Mutational analysis of an antibody Fv designed against a Caldivirga transcription elongation factor

The target was a transcription elongation factor from Caldivirga, or possibly one domain of it. The site comprised an N-terminal loop and a neighbouring helical face, each presenting basic and hydrophobic side chains. Binding was never measured; all structures and outcomes described here were computed.

Target sequence: MATLRYRCPYCGTRLTMISGGDELMVGCSKCGIYVIVNIDDALREVDSNVSSESVEKALARVMYKKYLMYSVKAMAVRESAKSINNSPQGR

Starting Fv: VH: EVQLVQSGAEVKKPGSSVKVSCKASGGFSEDDIISWVRQAPGQGLEWMGVIILLLGYPNYAQKFQGRVTITADESTSTAYMELSSLRSEDTAVYYCARSSLEVFALQSWGQGTLVTVSS VL: NFMLTQPHSVSESPGKTVTISCTRSSGSISSNSIQWYQQRPGSAPTTVIYEDKNRPSGVPDRFSGSIDSSSNSASLTISGLKTEDEADYYCQSYVNPIRGTVFGGGTKLTVL

A model of the two together, with the target as the first chain:
Amino acid sequence: MATLRYRCPYCGTRLTMISGGDELMVGCSKCGIYVIVNIDDALREVDSNVSSESVEKALARVMYKKYLMYSVKAMAVRESAKSINNSPQGR
Amino acid sequence: EVQLVQSGAEVKKPGSSVKVSCKASGGFSEDDIISWVRQAPGQGLEWMGVIILLLGYPNYAQKFQGRVTITADESTSTAYMELSSLRSEDTAVYYCARSSLEVFALQSWGQGTLVTVSS
Amino acid sequence: NFMLTQPHSVSESPGKTVTISCTRSSGSISSNSIQWYQQRPGSAPTTVIYEDKNRPSGVPDRFSGSIDSSSNSASLTISGLKTEDEADYYCQSYVNPIRGTVFGGGTKLTVL
Repeated sequence: MATLRYRCPYCGTRLTMISGGDELMVGCSKCGIYVIVNIDDALREVDSNVSSESVEKALARVMYKKYLMYSVKAMAVRESAKSINNSPQGR
Repeated sequence: EVQLVQSGAEVKKPGSSVKVSCKASGGFSEDDIISWVRQAPGQGLEWMGVIILLLGYPNYAQKFQGRVTITADESTSTAYMELSSLRSEDTAVYYCARSSLEVFALQSWGQGTLVTVSS
Repeated sequence: NFMLTQPHSVSESPGKTVTISCTRSSGSISSNSIQWYQQRPGSAPTTVIYEDKNRPSGVPDRFSGSIDSSSNSASLTISGLKTEDEADYYCQSYVNPIRGTVFGGGTKLTVL
């Protein structure tokens, strides 16, 4: 488990990256949003010319991009759910 | 030191467009975020939009949606903001500002570009 | 969305201490980090505080930032006021890079 230098775009908390088995997970513990990918798929997106330290940085960037794209969709769904819960019919 | 250098002042007629450039003299980092902020004479700062270089995709304030286009050219380390259908209330100093995916706070600002919209 | 409200102007004598407030209209002041920018006449803004209380390199330690949850506000405190501190000061709450940021209306500091 590693704390990334990249921050969640919604709350500013640093993201966490966890590896287990053949999977890699990145997410924000405060927002409860996580992205899980196959490690080999993530590594295929990394530039083949980088050193091992540069590979870790490049991998973190690949995972952050996936988190960012996913979190936009996930937060839009949450905001729609809040709007429904705040309707005159509900609460 | 000069980190963000913007294009020069412009005088435009109502209904026209303006495109302001913002060059990072030391180059862009992959983690850079470029924001555009304007300031009308005697007024406060107003956020217009942003481009996240890693995504290559801009996001705009609702007020400017449909009139603003923000782009970046990584080969020249230059970001652009284009504002169309200009009106007199668009007269302002337009700033670019740089932050990062690691620190969202605006870290450095361009010198500003005065755009005057008059007939 | 929310607003950040600052006093229009404040003034104080050289050598004294001034505090500029930044009050959030809805939601918690602690939900997003607070930045402070100084803008001298005719110049671009510069950052004096980021992420609530951090000073960039080169900013004197007489500049400090704080958060008060009970009043739902942030504050910029400048001690040992100098005439060169005369400027406009803006607070900013960073919502997120996808939906944007909110600036306060600005405070004109006069050093008399």

Residues are numbered sequentially along each chain. The prefixes H: and L: mark the binder's heavy and light chains, and unprefixed residues belong to the target. In the starting model, CDR-H3 lay along Arg5 to Pro9, CDR-L3 covered Pro9 and Tyr10, and CDR-H2 rested on the helix. Acidic binder residues paired with Arg5, Arg7 and Arg61. Each mutant was made from the best design so far, termed the incumbent.

(1) In comparison to the starting Fv, the binder carrying H:L101V/H:V103N showed a gain in predicted affinity. In CDR-H3, H:Val101 kept the leucine's packing against Tyr6 and Tyr64 and its main-chain hydrogen bond with Arg7. H:Asn103 grazed Arg7, whereas the valine had made no steady contact, and H:Asp31 gained a salt bridge to Arg5. A shorter side chain at H:101 may have seated the loop better, but neither mutation was tested alone. Both were carried forward.

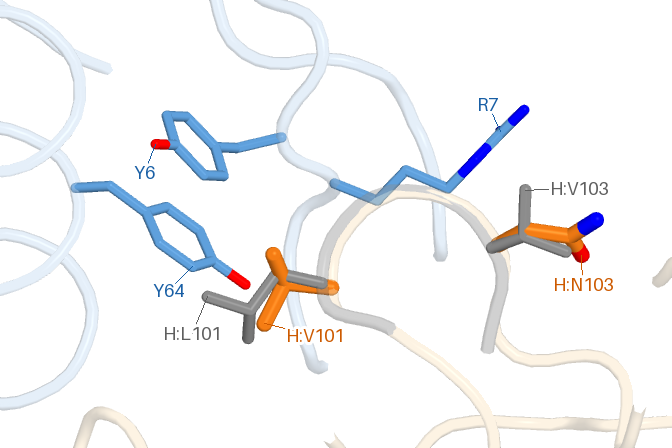
H:L101V/H:V103N near Tyr6, Arg7 and Tyr64, with old side chains in gray, new ones in orange and target residues in blue. Dashes in these pictures mark polar contacts in a single prediction; only those that persist from model to model count as bonds in the text.

(2) H:F104Y, compared with the incumbent, was predicted to reduce affinity. H:Phe104 in CDR-H3 had lain against Arg7, Cys8 and Pro9. Tyrosine still covered Cys8 and Pro9, but exchanged the packing on Arg7 for hydrogen bonds to that residue's backbone and to Tyr64. Elsewhere, H:Leu55 reached Lys65 and L:Ile98 reached Val72. These additions may not have repaid the cost of stripping water from the hydroxyl. Phenylalanine was retained.

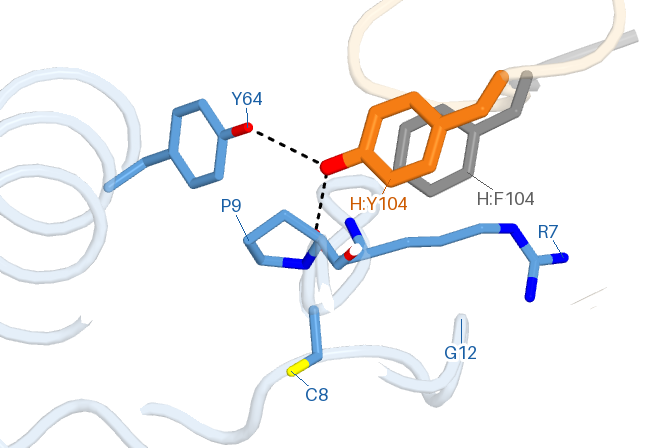
H:F104Y with Arg7, Cys8, Pro9, Gly12 and Tyr64.

(3) In mutant H:V101Y, predicted binding diminished sharply. Valine had fitted against Tyr6 and Tyr64 while its backbone bonded to Arg7; with tyrosine, the complex could not be modelled reliably. The ring was plausibly too large for this space, although no dependable contacts were available to confirm a clash. The mutation was discarded.

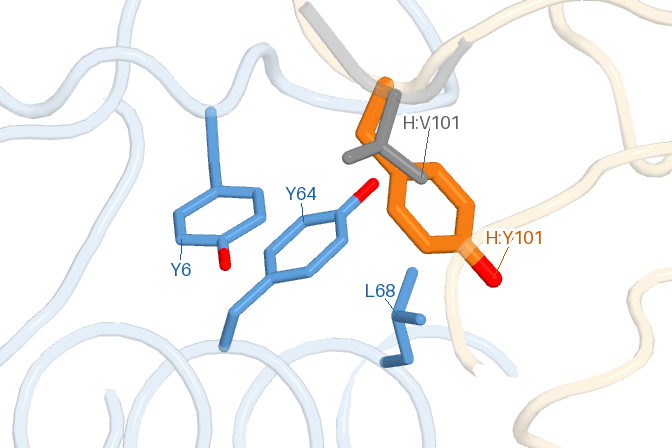
H:V101Y with Tyr6, Tyr64 and Leu68.

(4) The binder was altered by H:D31Y/H:V101K, and its modelled grip on the target was greatly loosened. No trustworthy binding geometry emerged. Tyrosine removed the CDR-H1 carboxylate that had bridged Arg5 and Arg61, while lysine brought a positive charge to a hydrophobic contact in an already basic region. Either could have been responsible, and neither was kept.

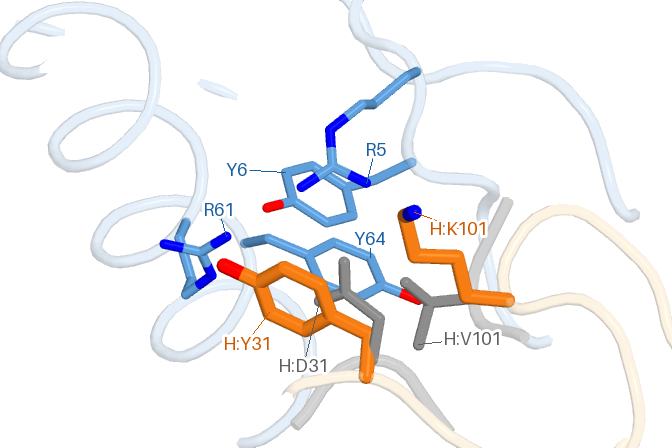
H:D31Y/H:V101K laid onto the earlier design's pose, with Arg5, Tyr6, Arg61 and Tyr64.

(5) Relative to the incumbent, H:L54I weakened the predicted association. H:Leu54 in CDR-H2 had rested on Tyr64, whereas isoleucine met Arg61 instead, and L:Asn96 lost its hydrogen bond to the Tyr10 backbone. Because the two side chains are isomers, the result suggested that the position of the branch mattered against this helix. Leucine stayed.

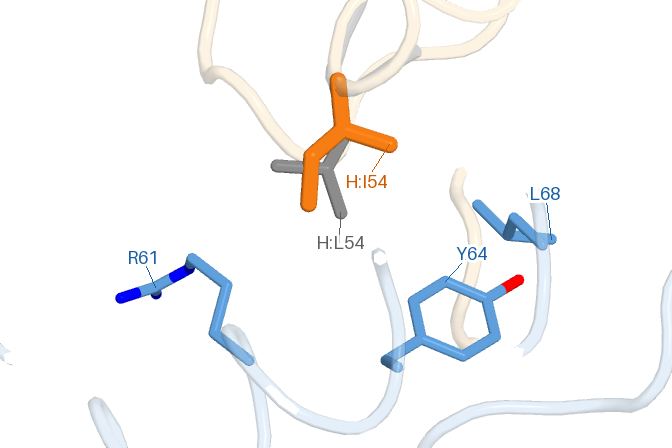
H:L54I with Arg61, Tyr64 and Leu68.

(6) In comparison to the incumbent, the binder carrying H:V101I/L:I98Y showed a large loss of computed affinity. H:Val101 had contacted Tyr6 and Tyr64, and L:Ile98 in CDR-L3 had contacted Pro9 and Tyr10, but the mutant's placement was uncertain. Both mutations added bulk at the interface, and the tyrosine also added a polar group. Their effects could not be separated, and both were dropped.

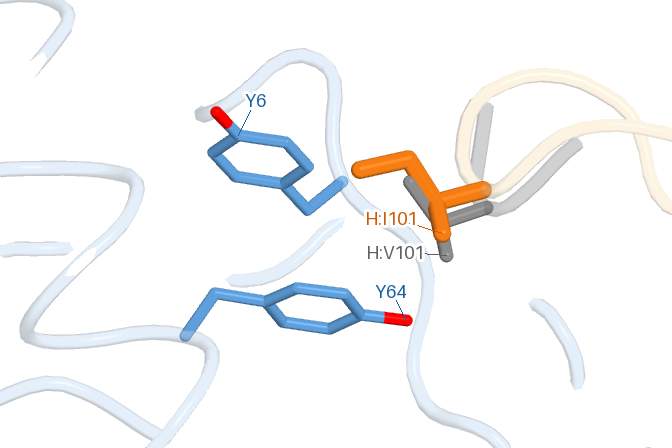
H:V101I with Tyr6 and Tyr64.

(7) H:V101D, compared with the incumbent, was predicted to reduce affinity severely. Again no reliable bound arrangement was found. Aspartate is close to valine in size, so the likelier difficulty was burying a charge against Tyr6 and Tyr64, even with arginines nearby. Valine was retained.

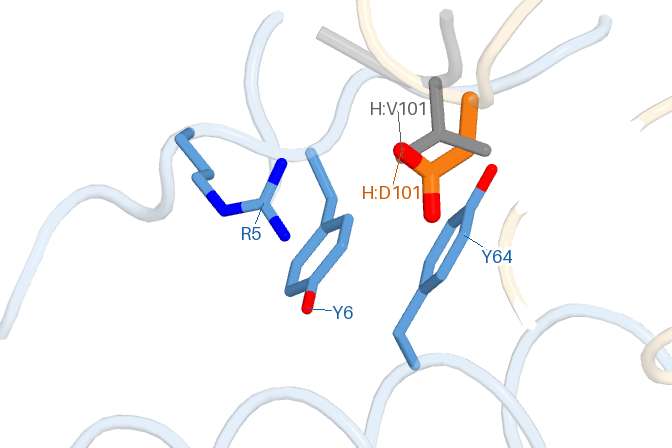
H:V101D with Arg5, Tyr6 and Tyr64.

(8) In mutant H:D31E/L:N96G, predicted binding was enhanced. The longer H:Glu31 kept the salt bridge to Arg5, gave up that to Arg61 and hydrogen-bonded to Tyr6. L:Asn96 had packed against Pro9 and Tyr10 and bonded to their backbone, whereas glycine only brushed them. Meanwhile, L:Ile98 gained a main-chain hydrogen bond with Pro9, the L:Ser31 backbone bonded to Lys30, and H:Tyr57 met Val72. Glycine may have let CDR-L3 settle differently, although the gain could not be assigned to either mutation. This mutant became the incumbent.

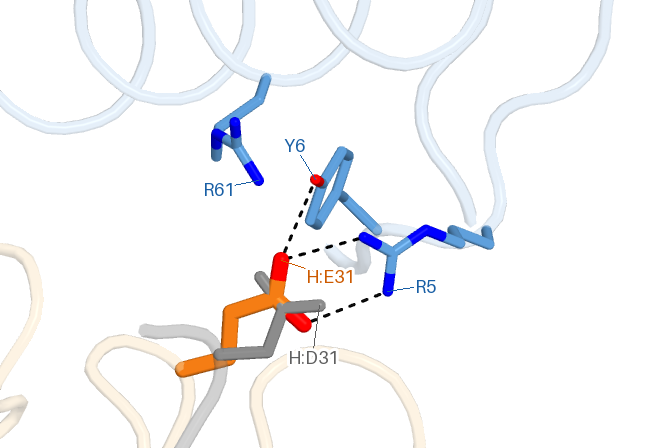
H:D31E with Arg5, Tyr6 and Arg61.

(9) The binder was altered by H:N103I, and its predicted grip stayed about as it was. Asparagine had only skimmed Arg7, and isoleucine made no persistent contact; H:Tyr57 also moved off Val72. The position appeared to contribute little directly. The incumbent kept H:Asn103.

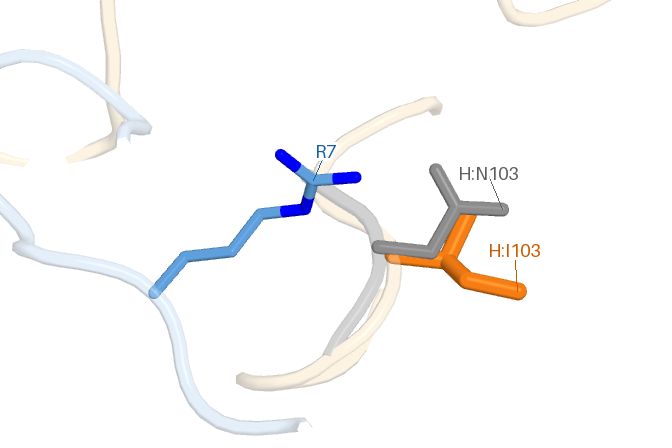
H:N103I with Arg7.

(10) Relative to the incumbent, L:R99M did not appreciably alter the modelled association. The CDR-L3 arginine had leaned on Tyr10, while methionine lay against Pro9 and made a main-chain hydrogen bond with it. L:Pro97 shifted from Pro9 to Tyr10, and L:Ile98 lost its packing against Pro9. The loop seemed to have traded contacts of similar worth, and arginine was retained.

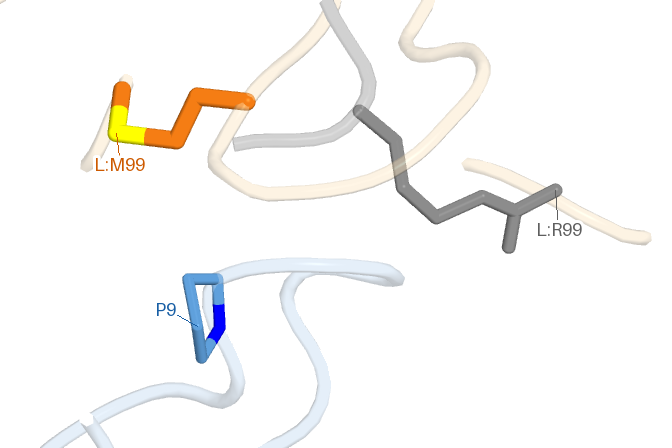
L:R99M with Pro9, the old binder laid onto the new pose.

(11) In comparison to the incumbent, the binder carrying H:L55Y showed a gain in predicted affinity. The CDR-H2 tyrosine preserved leucine's contacts with Leu68 and Met69 and extended to Val72, which H:Tyr57 released. H:Leu54 lost contact with Leu68 and gained it with Arg61, and H:Glu31 formed a salt bridge to Arg61. The broad ring probably covered the hydrophobic face of the helix more fully. The mutation was carried forward.

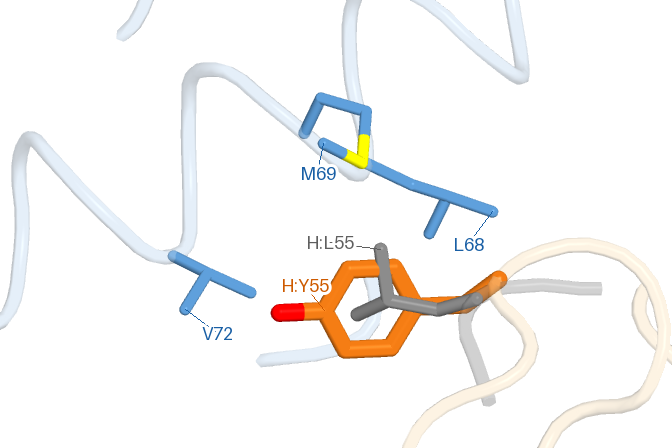
H:L55Y with Leu68, Met69 and Val72.

(12) L:I98F, compared with the incumbent, was predicted to enhance affinity. Phenylalanine maintained isoleucine's main-chain bond with Pro9 and its packing against Pro9 and Tyr10, and also reached Leu68 and Val72. One nonpolar side chain thus spanned the target's loop and helix, which probably accounted for the gain. This mutant became the incumbent.

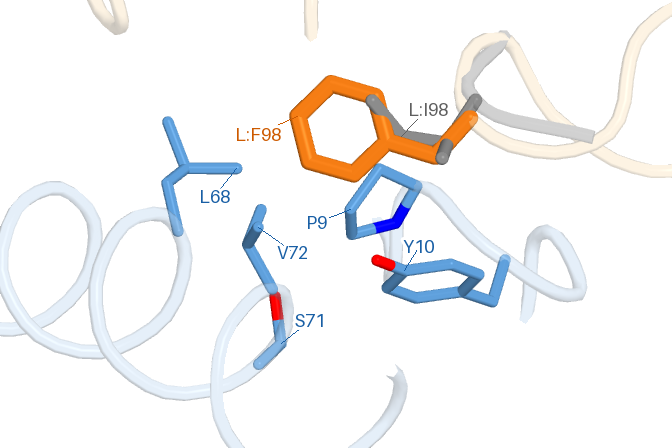
L:I98F with Pro9, Tyr10, Leu68, Ser71 and Val72.

(13) In mutant L:P97S, computed binding diminished greatly. L:Pro97 had sat against Pro9, whereas serine made only glancing contact with Pro9 and Tyr10. L:Arg99 also lost a hydrogen bond that it made to the Tyr10 backbone in the incumbent. Proline may have supplied both a nonpolar surface and a restraint on the shape of CDR-L3. It was retained.

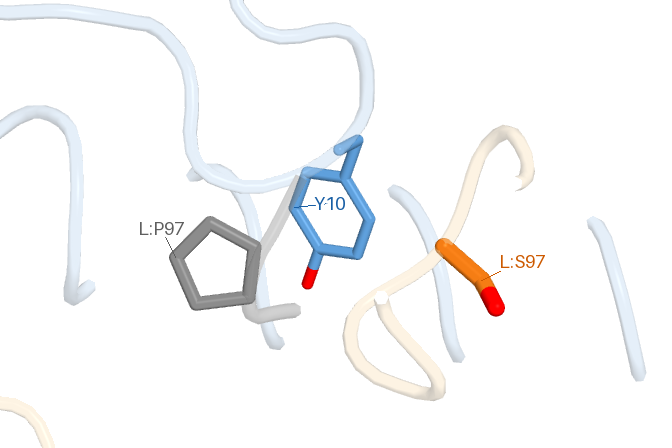
L:P97S with Tyr10, the old binder laid onto the new pose.

(14) The binder was altered by H:I52V/L:F98V, and its predicted grip was much loosened. In CDR-H2, H:Ile52 had packed against Leu68, which the shorter valine scarcely reached. L:Val98 held on to Pro9 and Tyr10 but lost Leu68 and Val72, and the bond from L:Arg99 to the Tyr10 backbone disappeared. Both mutations withdrew nonpolar surface from the helix, a likely cause of the loss, though their shares were unresolved. Neither was kept.

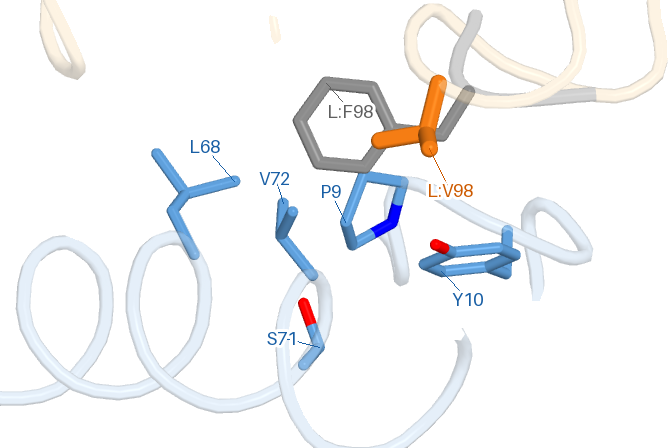
L:F98V with Pro9, Tyr10, Leu68, Ser71 and Val72.

(15) Relative to the incumbent, L:F98E greatly weakened the predicted association. Glutamate preserved the contacts with Pro9 and Tyr10, including the main-chain bond, but not those with Leu68 and Val72. L:Arg99 again lost its bond to Tyr10. A carboxylate was presumably a poor substitute for the ring beside this hydrophobic patch. Phenylalanine stayed.

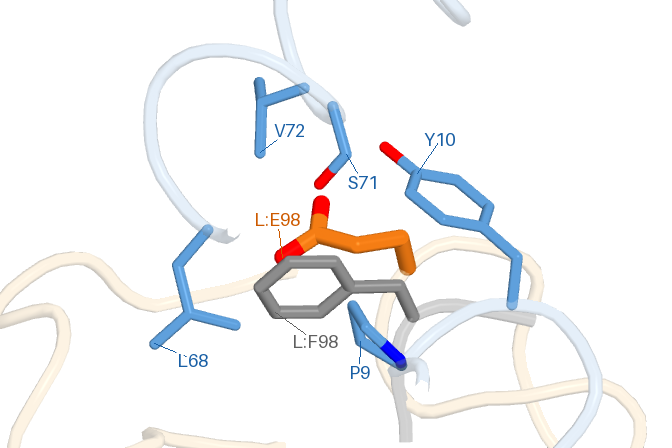
L:F98E with Pro9, Tyr10, Leu68, Ser71 and Val72.

(16) In comparison to the incumbent, the binder carrying L:G96A showed essentially no change in predicted affinity. Where glycine had hardly met Pro9 and Tyr10, alanine packed against both and against Cys11, but L:Phe98 lost contact with Leu68. These changes may have offset each other. Glycine was retained.

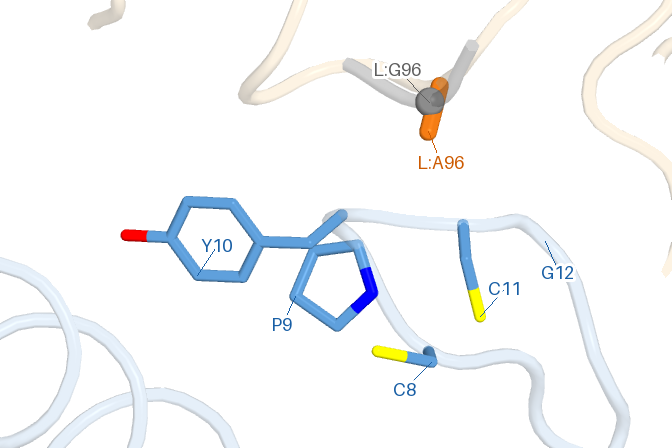
L:G96A with Cys8, Pro9, Tyr10, Cys11 and Gly12.

The best design overall was mutant 12, which carried H:D31E/H:L55Y/H:L101V/H:V103N/L:N96G/L:I98F. It was predicted to bind far better than the starting Fv, and its interface was modelled with confidence.

Final Fv: VH: EVQLVQSGAEVKKPGSSVKVSCKASGGFSEEDIISWVRQAPGQGLEWMGVIILLYGYPNYAQKFQGRVTITADESTSTAYMELSSLRSEDTAVYYCARSSVENFALQSWGQGTLVTVSS VL: NFMLTQPHSVSESPGKTVTISCTRSSGSISSNSIQWYQQRPGSAPTTVIYEDKNRPSGVPDRFSGSIDSSSNSASLTISGLKTEDEADYYCQSYVGPFRGTVFGGGTKLTVL

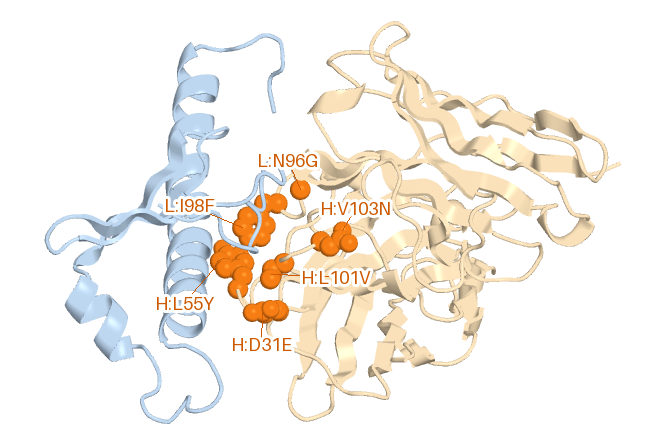
The final complex, with the target in pale blue, the binder in pale orange and side chains that differ from the start as orange spheres.

Taken together, the predictions favored a binder that engaged the loop and the helix at once. Along the loop, they favored a compact aliphatic residue at H:101, lying against Tyr6 and Tyr64 with its backbone bonded to Arg7, together with phenylalanine at H:104 and proline at L:97. On the helix, they favored tyrosine at H:55, leucine at H:54 and phenylalanine at L:98, which linked Pro9 and Tyr10 to Leu68 and Val72. H:Ile52 added to the cover of Leu68. Around this hydrophobic centre, the best model paired H:Glu30, H:Glu31, H:Glu102 and L:Glu51 with the target's Arg5, Arg7 and Arg61. There was some latitude at H:103 and L:99, and L:96 accepted glycine or alanine. The predictions disfavored a charge or a large ring at H:101, a hydroxyl on the H:104 ring, isoleucine at H:54, serine at L:97, and side chains at L:98 that were acidic or too short to reach the helix.